# Substitutions in a minibinder designed against NifU

The target is the nitrogen fixation protein NifU from Campylobacterota, possibly a single domain of it: MDKNELYDVTMDHMMNPRNYGKLESPSAQGIGKNPENGEMVIVYLSISDGKIEDIRFQAKACMTTIIAGSIFTETIKGVTIEESIELAKIMLDKLDQMPPEEAACSEMVAEAFLAALEHFEAKKSDTQALVPTHMISKACVVPKEGE

The starting design is a 70-residue helical minibinder: SKEEIEKAIDEYLDEAEDLLEEIEKEDDEEEKKIKRILIIFLIILGIVKAYISGDPDKLKEILEFIKKIV

Predicted starting complex, target first:
């Protein structure tokens, strides 16, 4: 991809964000949340034949997050579940090396996606599985009763 | 200004293009594919953040991070 293509793709996503909104009958949903400011992303998945057939998202967040969601969802659409997990996990691992304020928008989107895949898996054994929420904090939220 | 941001984006894209060419030298096709996707994603978000914030220094920070991945 050359310099002109990179610029044109960027302008297109800024002017025409893709995949924003709900799916009518999603296979799964997931939430990525920034606990510091309450911003969040919800991802909706339609999965067929082990692939991300369709994906949508909504955001209670800044415009940068909406554009990150546009790029991520367009990239992941039609990808196998296995490849999408690897991409999202590597993305989150590399984003952990950035200052939180620079990484937060992309982390919310990727965590919402991984939460949605977790929801999809959980629904195989429990159709009433709750929609998971993943926090974007670098530090793990450790639930320590009395610790 | 808008003109300062556009100039910074142009210089950023020159460096970004060179980094993408460096990825293509990797022999591992699976690693190359994943790096390409991630780095293009980060390049695009850098431009978006520069426009939205009006701060061209954000481009330098993101570029240094991309260099660590490559």

The site on NifU is mostly helical. One side is formed by the N-terminal stretch from Met1 to Met14, and the other by residues that include Thr64, Ala68, Ile71, Phe72, Leu87 and Met91. Charged side chains such as Lys3, Glu83, Lys94 and Glu102 border this largely nonpolar surface. The binder's first helix lies against the N-terminal stretch, its second runs across the middle of the site, and its third meets the region from Lys94 to Glu102.

All structures and binding effects described here are computed, and only experiments could confirm them. Each round makes one substitution in the best design so far and is judged against that design.

## Round 1: K49I

Predicted affinity increases with K49I, in the binder's second helix. Lys49 rests against the target's Thr64 and forms both a salt bridge with Glu102 and a hydrogen bond to its backbone. Ile49 keeps only a nonpolar contact with Glu102, and the binder's Leu45 also draws away from the target's Ala68 and Ile71.

These losses do not explain the improvement. One possibility is that burying a flexible, charged lysine costs more than its polar bonds repay, whereas isoleucine has no charge to strip of water. K49I is carried forward.

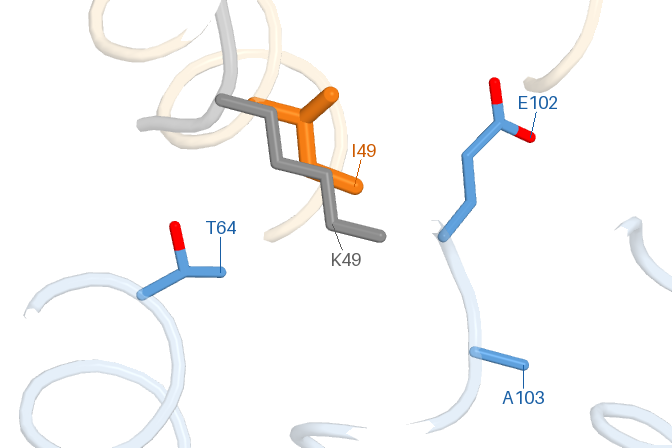
K49I is shown near Thr64, Glu102 and Ala103, with the old side chain in gray, the new one in orange and the target's residues in blue. Each close-up shows one of several predicted models, with close polar atoms joined by dashes; some don't hold up in repeat predictions, and the text doesn't count them.

## Round 2: F65V

F65V, in the third helix, is predicted to be harmless. The phenylalanine ring spans the target's Lys94, Gln97 and Met98, while the smaller valine reaches only Gln97. The binder's Ile62 now leans on Met98, which may make up for part of the lost surface. With no advantage to the change, Phe65 stays.

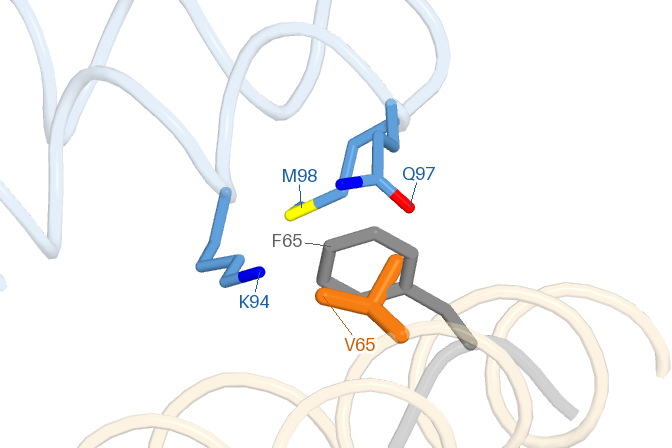
F65V is shown with the target's Lys94, Gln97 and Met98.

## Round 3: F41I

With F41I, predicted affinity decreases sharply. Phe41 projects from the second helix into a mostly hydrophobic pocket lined by the target's Ile71, Phe72, Met91 and Ser106. The variant cannot be placed reliably on the target, so its contacts are unknown. Isoleucine is shorter and branches close to the backbone, and it probably cannot fill the space that the flat ring occupies. Phe41 is retained.

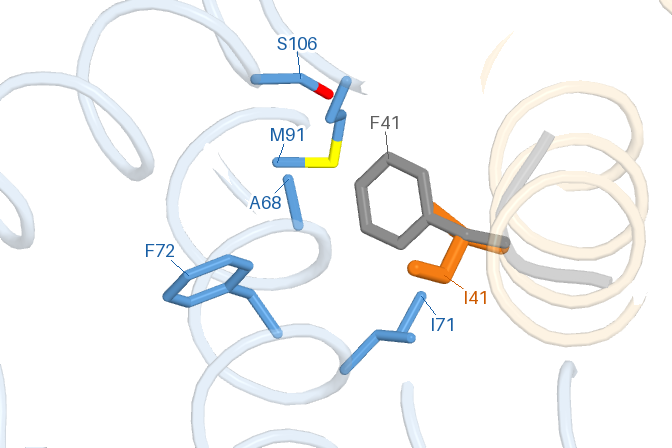
F41I, laid onto the earlier design's pose, is shown among the target's Ala68, Ile71, Phe72, Met91 and Ser106.

## Round 4: F41W

A larger aromatic residue at the same position, F41W, is predicted to be very harmful. Trp41 still touches the target's Ile71, Met91 and Ser106 but loses Phe72. That is a modest change in contacts for so large an effect, and the bulkier double ring may simply sit poorly in the pocket. Aromatic character alone appears insufficient, and the substitution is discarded.

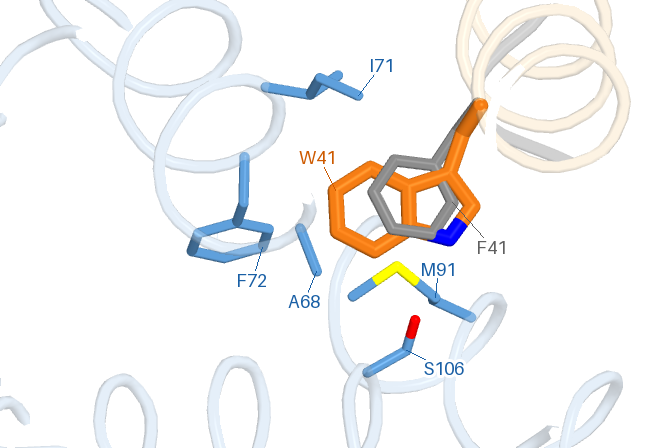
F41W is shown among the target's Ala68, Ile71, Phe72, Met91 and Ser106.

## Round 5: I69L

I69L leaves predicted affinity essentially unchanged. Near the end of the binder's third helix, isoleucine and leucine both lie against the target's Lys94. The two are isomers, and the hydrocarbon part of a lysine side chain can plausibly accommodate either branching pattern. The design keeps Ile69.

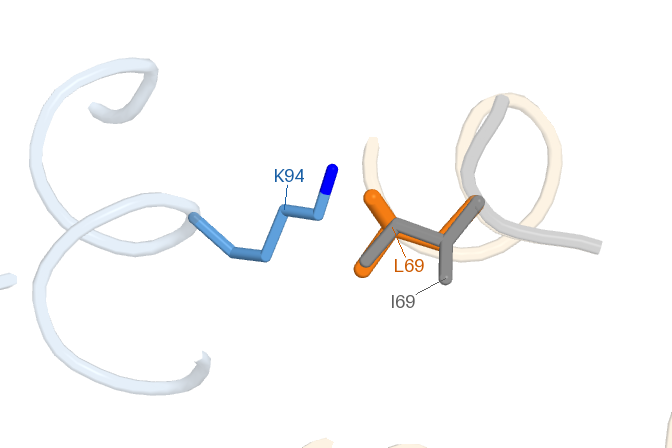
I69L is shown beside the target's Lys94.

## Round 6: E17L

Predicted affinity decreases greatly after E17L, in the first helix. Glu17 lies against the target's Asp2 and Lys3 and hydrogen bonds to the backbone of Lys3, despite the like charge on Asp2. Leu17 touches Lys3 and Leu6 but cannot make that bond. The target's Tyr7 also loses contact with the binder's Ile9 and Leu13, while gaining packing from Tyr51.

Backbone amides at the start of a helix often lack partners, and a carboxylate suits them well. Glu17 may therefore hold the target's N-terminal helix in place, a role apparently worth more than relief from charge repulsion. The glutamate remains.

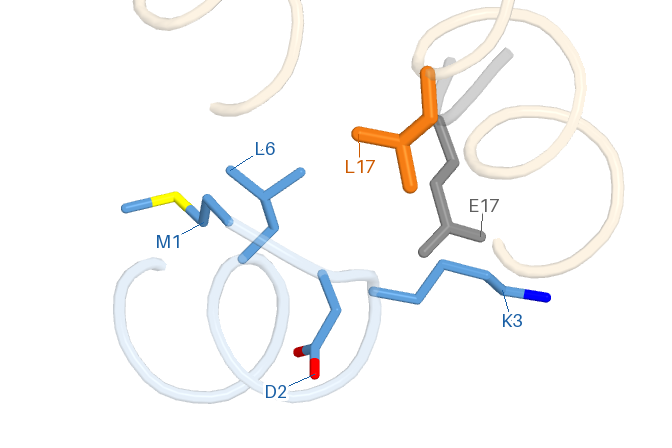
E17L is shown with the target's Met1, Asp2, Lys3 and Leu6.

## Round 7: K58F

K58F is predicted to be strongly harmful. Lys58, in the third helix, rests against the target's Glu102 and forms a salt bridge with it. No dependable model of the complex emerges with phenylalanine. A likely reason is that an uncharged ring cannot complement this acidic edge, where Lys49 has already been given up. Lys58 is kept.

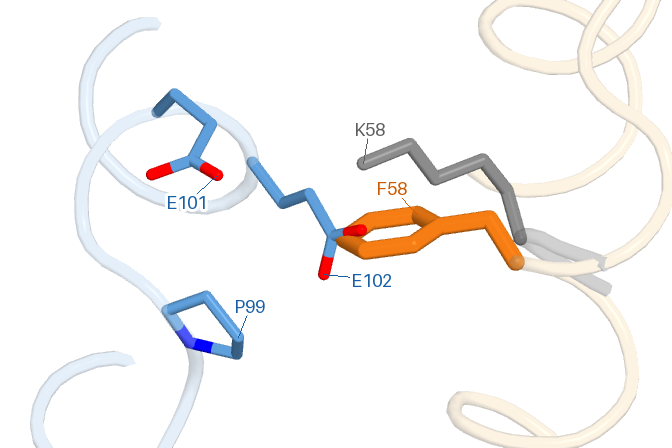
K58F, laid onto the earlier design's pose, is shown near the target's Pro99, Glu101 and Glu102.

## Round 8: F41M

F41M brings a large decrease in predicted affinity. The binding arrangement becomes uncertain, so there is no telling whether methionine preserves any of the ring's contacts with the target's Ile71, Phe72, Met91 and Ser106. Branched, larger aromatic and flexible replacements have now all fared badly, which suggests that the pocket favors the particular size and rigid shape of phenylalanine. Phe41 again stays.

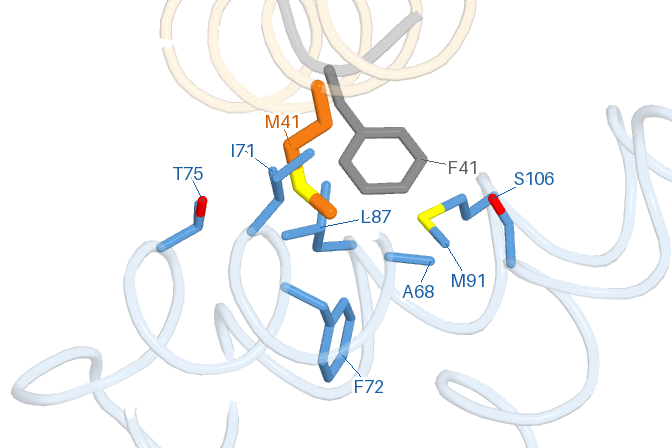
F41M is shown with target residues including Ile71, Phe72, Thr75, Leu87 and Met91.

## Round 9: L13A

Shortening a side chain of the first helix with L13A is predicted to be very harmful. Leu13 fits against the target's Lys3, Leu6 and Tyr7, whereas alanine no longer reaches Leu6. Elsewhere, the binder's Lys33 loses its salt bridge with the target's Glu83, and its Tyr51 loses a hydrogen bond to Tyr7.

New binder-to-target contacts do appear: a backbone hydrogen bond between Asp10 and Tyr7, packing of Ile44 against Val9, and a salt bridge from Lys58 to Glu101. They do not compensate. The scattered changes suggest that leucine's bulk helps seat the whole binder, and Leu13 is retained.

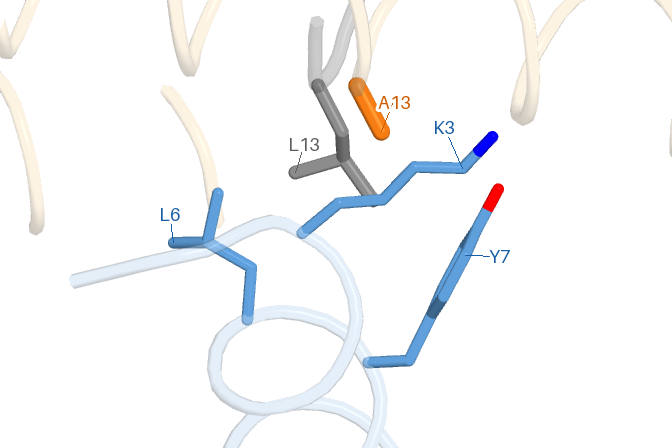
L13A is shown with the target's Lys3, Leu6 and Tyr7.

## Round 10: E61H

Predicted affinity holds steady with E61H. Glu61, in the third helix, sits close to the like charge of the target's Glu102, and histidine only grazes that residue. The repulsion may be mild because water screens it. The binder's Phe41 also loses contact with the target's Phe72 here, so that loss alone is unlikely to account for the cost of F41W. The best design so far is unchanged.

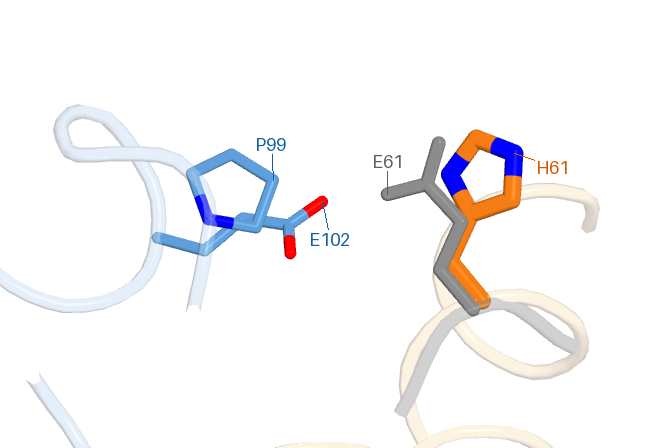
E61H is shown near the target's Pro99 and Glu102.

## Round 11: L20N

L20N causes predicted affinity to decrease steeply. Leu20, in the first helix, only brushes the target's Met1 and Leu6, yet the asparagine variant has no trustworthy docked position. Such light contacts do not explain the size of the effect. Asparagine is polar and a poor helix former, so it may disturb the binder's own fold. Leu20 stays in place.

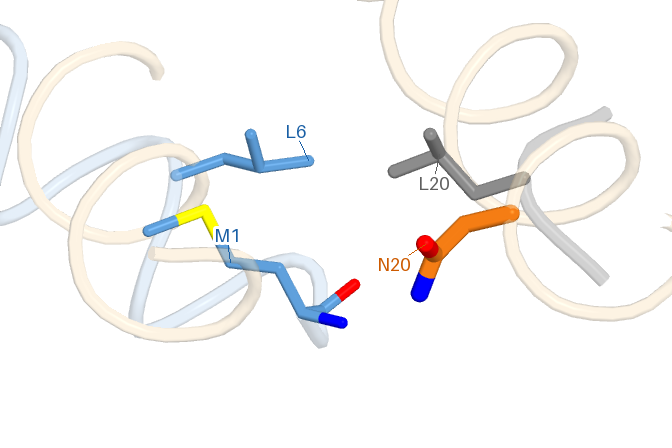
L20N, laid onto the earlier design's pose, is shown near the target's Met1 and Leu6.

## Round 12: L13Y

A large decrease in predicted affinity follows L13Y. Where leucine nestles against the target's Lys3, Leu6 and Tyr7, tyrosine leaves the placement of the binder unresolved. Its ring may be too large for the gap between the helices. Together with L13A, this points to a need for a medium-sized hydrophobic side chain, and Leu13 is kept.

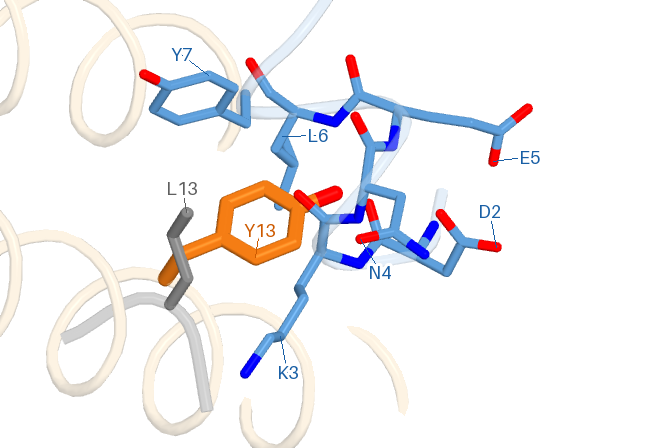
L13Y, laid onto the earlier design's pose, is shown along the target's residues from Asp2 to Tyr7.

## Round 13: I44Y

Predicted affinity increases greatly with I44Y, in the middle of the second helix. Ile44 touches the target's Thr10 and Ile71. Tyr44 keeps Ile71 and exchanges Thr10 for Leu6 and Val9, while the binder's Tyr51 gains packing against the target's Tyr7.

The longer ring appears to fill space between two target helices that isoleucine leaves open. No hydrogen bond is seen for its hydroxyl, so shape and nonpolar burial are the likelier explanation. I44Y joins K49I in the best design so far.

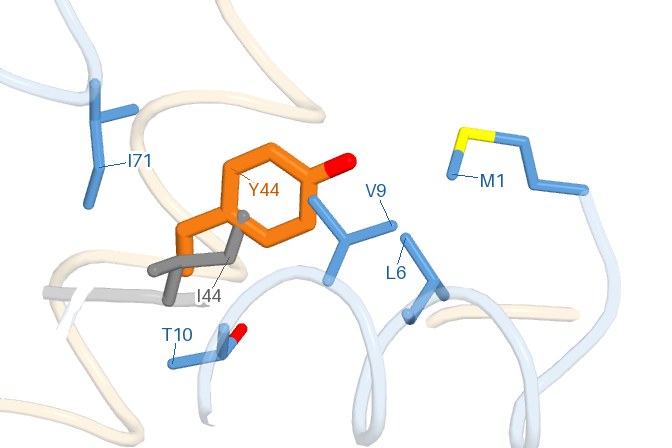
I44Y is shown with the target's Met1, Leu6, Val9, Thr10 and Ile71.

## Round 14: L45M

The neighboring substitution L45M is predicted to be helpful. By this stage Leu45 makes only a glancing contact with the target's Ser106. Met45 reaches Ala68, restoring a contact that this position lost in the first round. A longer, unbranched side chain can probably bend onto the surface around the small alanine more readily than leucine can. L45M is carried forward with K49I and I44Y.

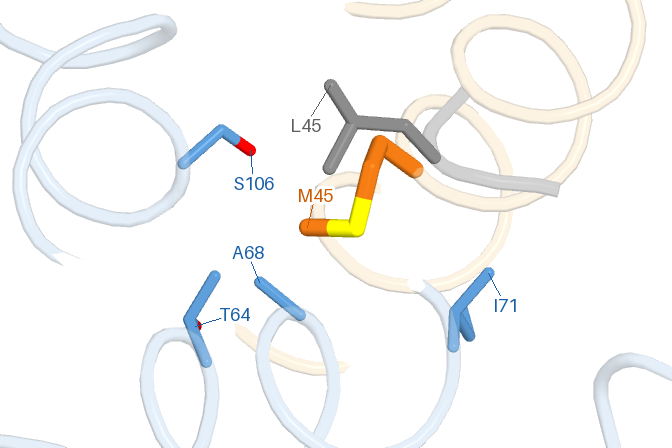
L45M is shown with the target's Thr64, Ala68, Ile71 and Ser106.

## Round 15: L38I

L38I makes no appreciable difference to predicted affinity. Leu38, in the second helix, contacts the target's Met91 and Lys94. Isoleucine keeps Met91 and trades Lys94 for Leu87 and Ile90. This hydrophobic patch seems broad enough to accept either shape, and the design continues with Leu38.

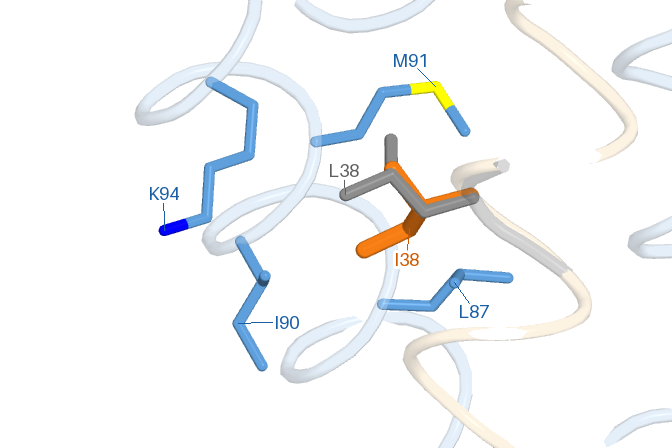
L38I is shown with the target's Leu87, Ile90, Met91 and Lys94.

## Round 16: I62F

In the third helix, I62F is predicted to be harmless. Ile62 scarcely reaches the target's Met98 and Glu102, whereas phenylalanine lies against both, and the binder's Ile49 gains contact with the target's Thr64. The added packing brings no evident benefit, perhaps because this edge of the site is fairly exposed. The substitution is not adopted.

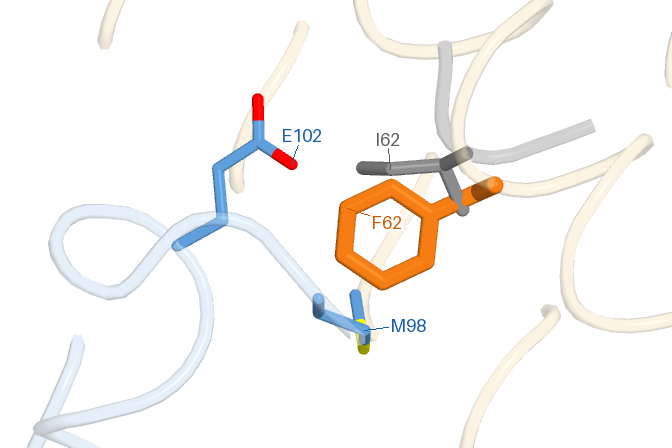
I62F is shown beside the target's Met98 and Glu102.

## Round 17: D14E

Predicted affinity stays about the same with D14E, in the first helix. Both acidic side chains form a salt bridge with the target's Lys3, whose flexibility probably absorbs the difference in length. Farther away, the binder's Phe65 exchanges the target's Lys94 for Pro99. Asp14 remains.

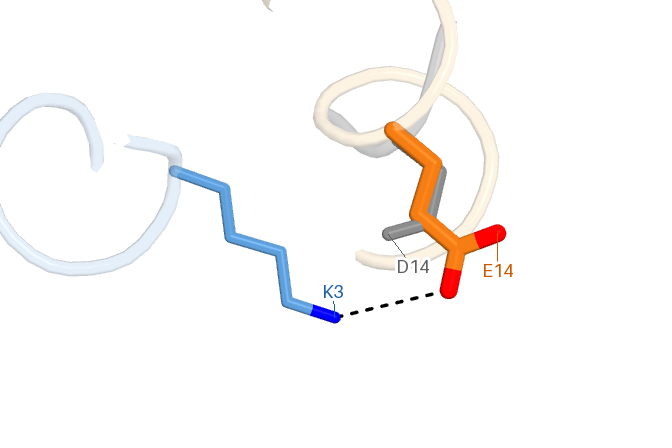
D14E is shown with the target's Lys3.

## Round 18: Y44I

The reversion Y44I is predicted to be harmful. Isoleucine gives up the target's Leu6 and Val9, returns to Thr10 and keeps Ile71. The binder's Glu6 gains a hydrogen bond to the target's Tyr7, while its Phe41 loses Phe72. The decrease is less pronounced than the earlier gain from I44Y, but it supports the value of the ring when Met45 is also present. Tyr44 is retained.

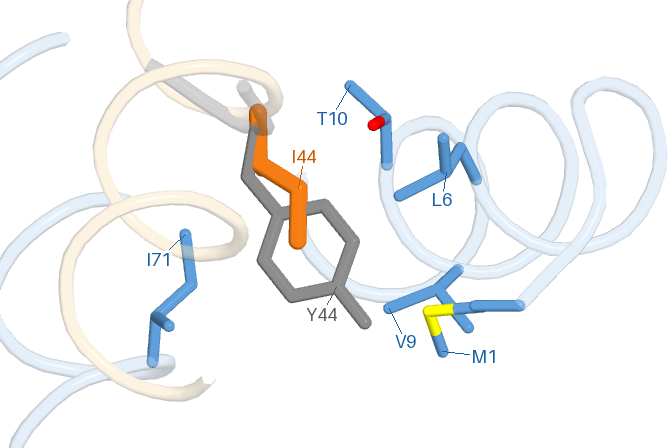
Y44I is shown with the target's Met1, Leu6, Val9, Thr10 and Ile71.

## The final design: I44Y+L45M+K49I

The best design overall carries I44Y+L45M+K49I: SKEEIEKAIDEYLDEAEDLLEEIEKEDDEEEKKIKRILIIFLIYMGIVIAYISGDPDKLKEILEFIKKIV

Its predicted affinity is far higher than that of the starting design, and its interface is modelled with confidence. All three substitutions lie in the second helix.

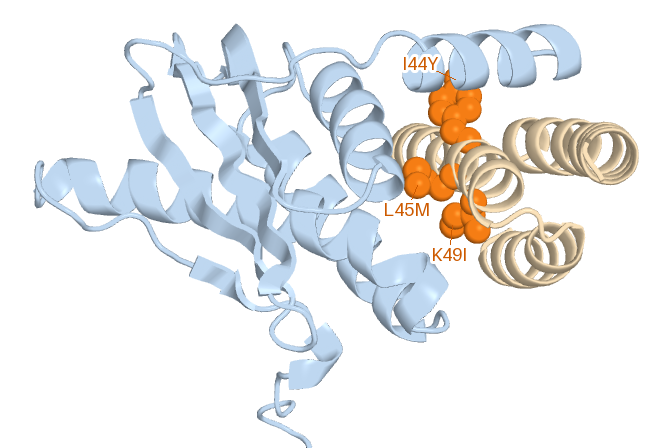
The final complex is shown with the target in pale blue, the binder in pale orange and the side chains that differ from the start as orange spheres.

## What the predictions favor against NifU

The predictions favor a closely fitted hydrophobic face on the binder's second helix. Position 41 does best with phenylalanine in the pocket around the target's Ile71, Phe72 and Met91. Position 44 prefers tyrosine, which spans the target's Leu6, Val9 and Ile71. Methionine at 45 reaches Ala68, and isoleucine is preferred to lysine at 49.

On the first helix, the favored residues are leucine at 13 and 20, and glutamate at 17 to bond with the backbone of the target's Lys3. On the third, lysine at 58 complements the target's Glu101 and Glu102. Binder positions 14, 38, 61, 62, 65 and 69 tolerate the replacements tried but gain nothing from them.

The changes to avoid are resizing or reshaping the binder's Leu13 and Phe41, shrinking Tyr44 to isoleucine, putting asparagine at 20, and trading Glu17 or Lys58 for a hydrophobic residue. Additional contact does not by itself raise predicted affinity, and the gains appear to depend on matching each side chain to the surface it meets.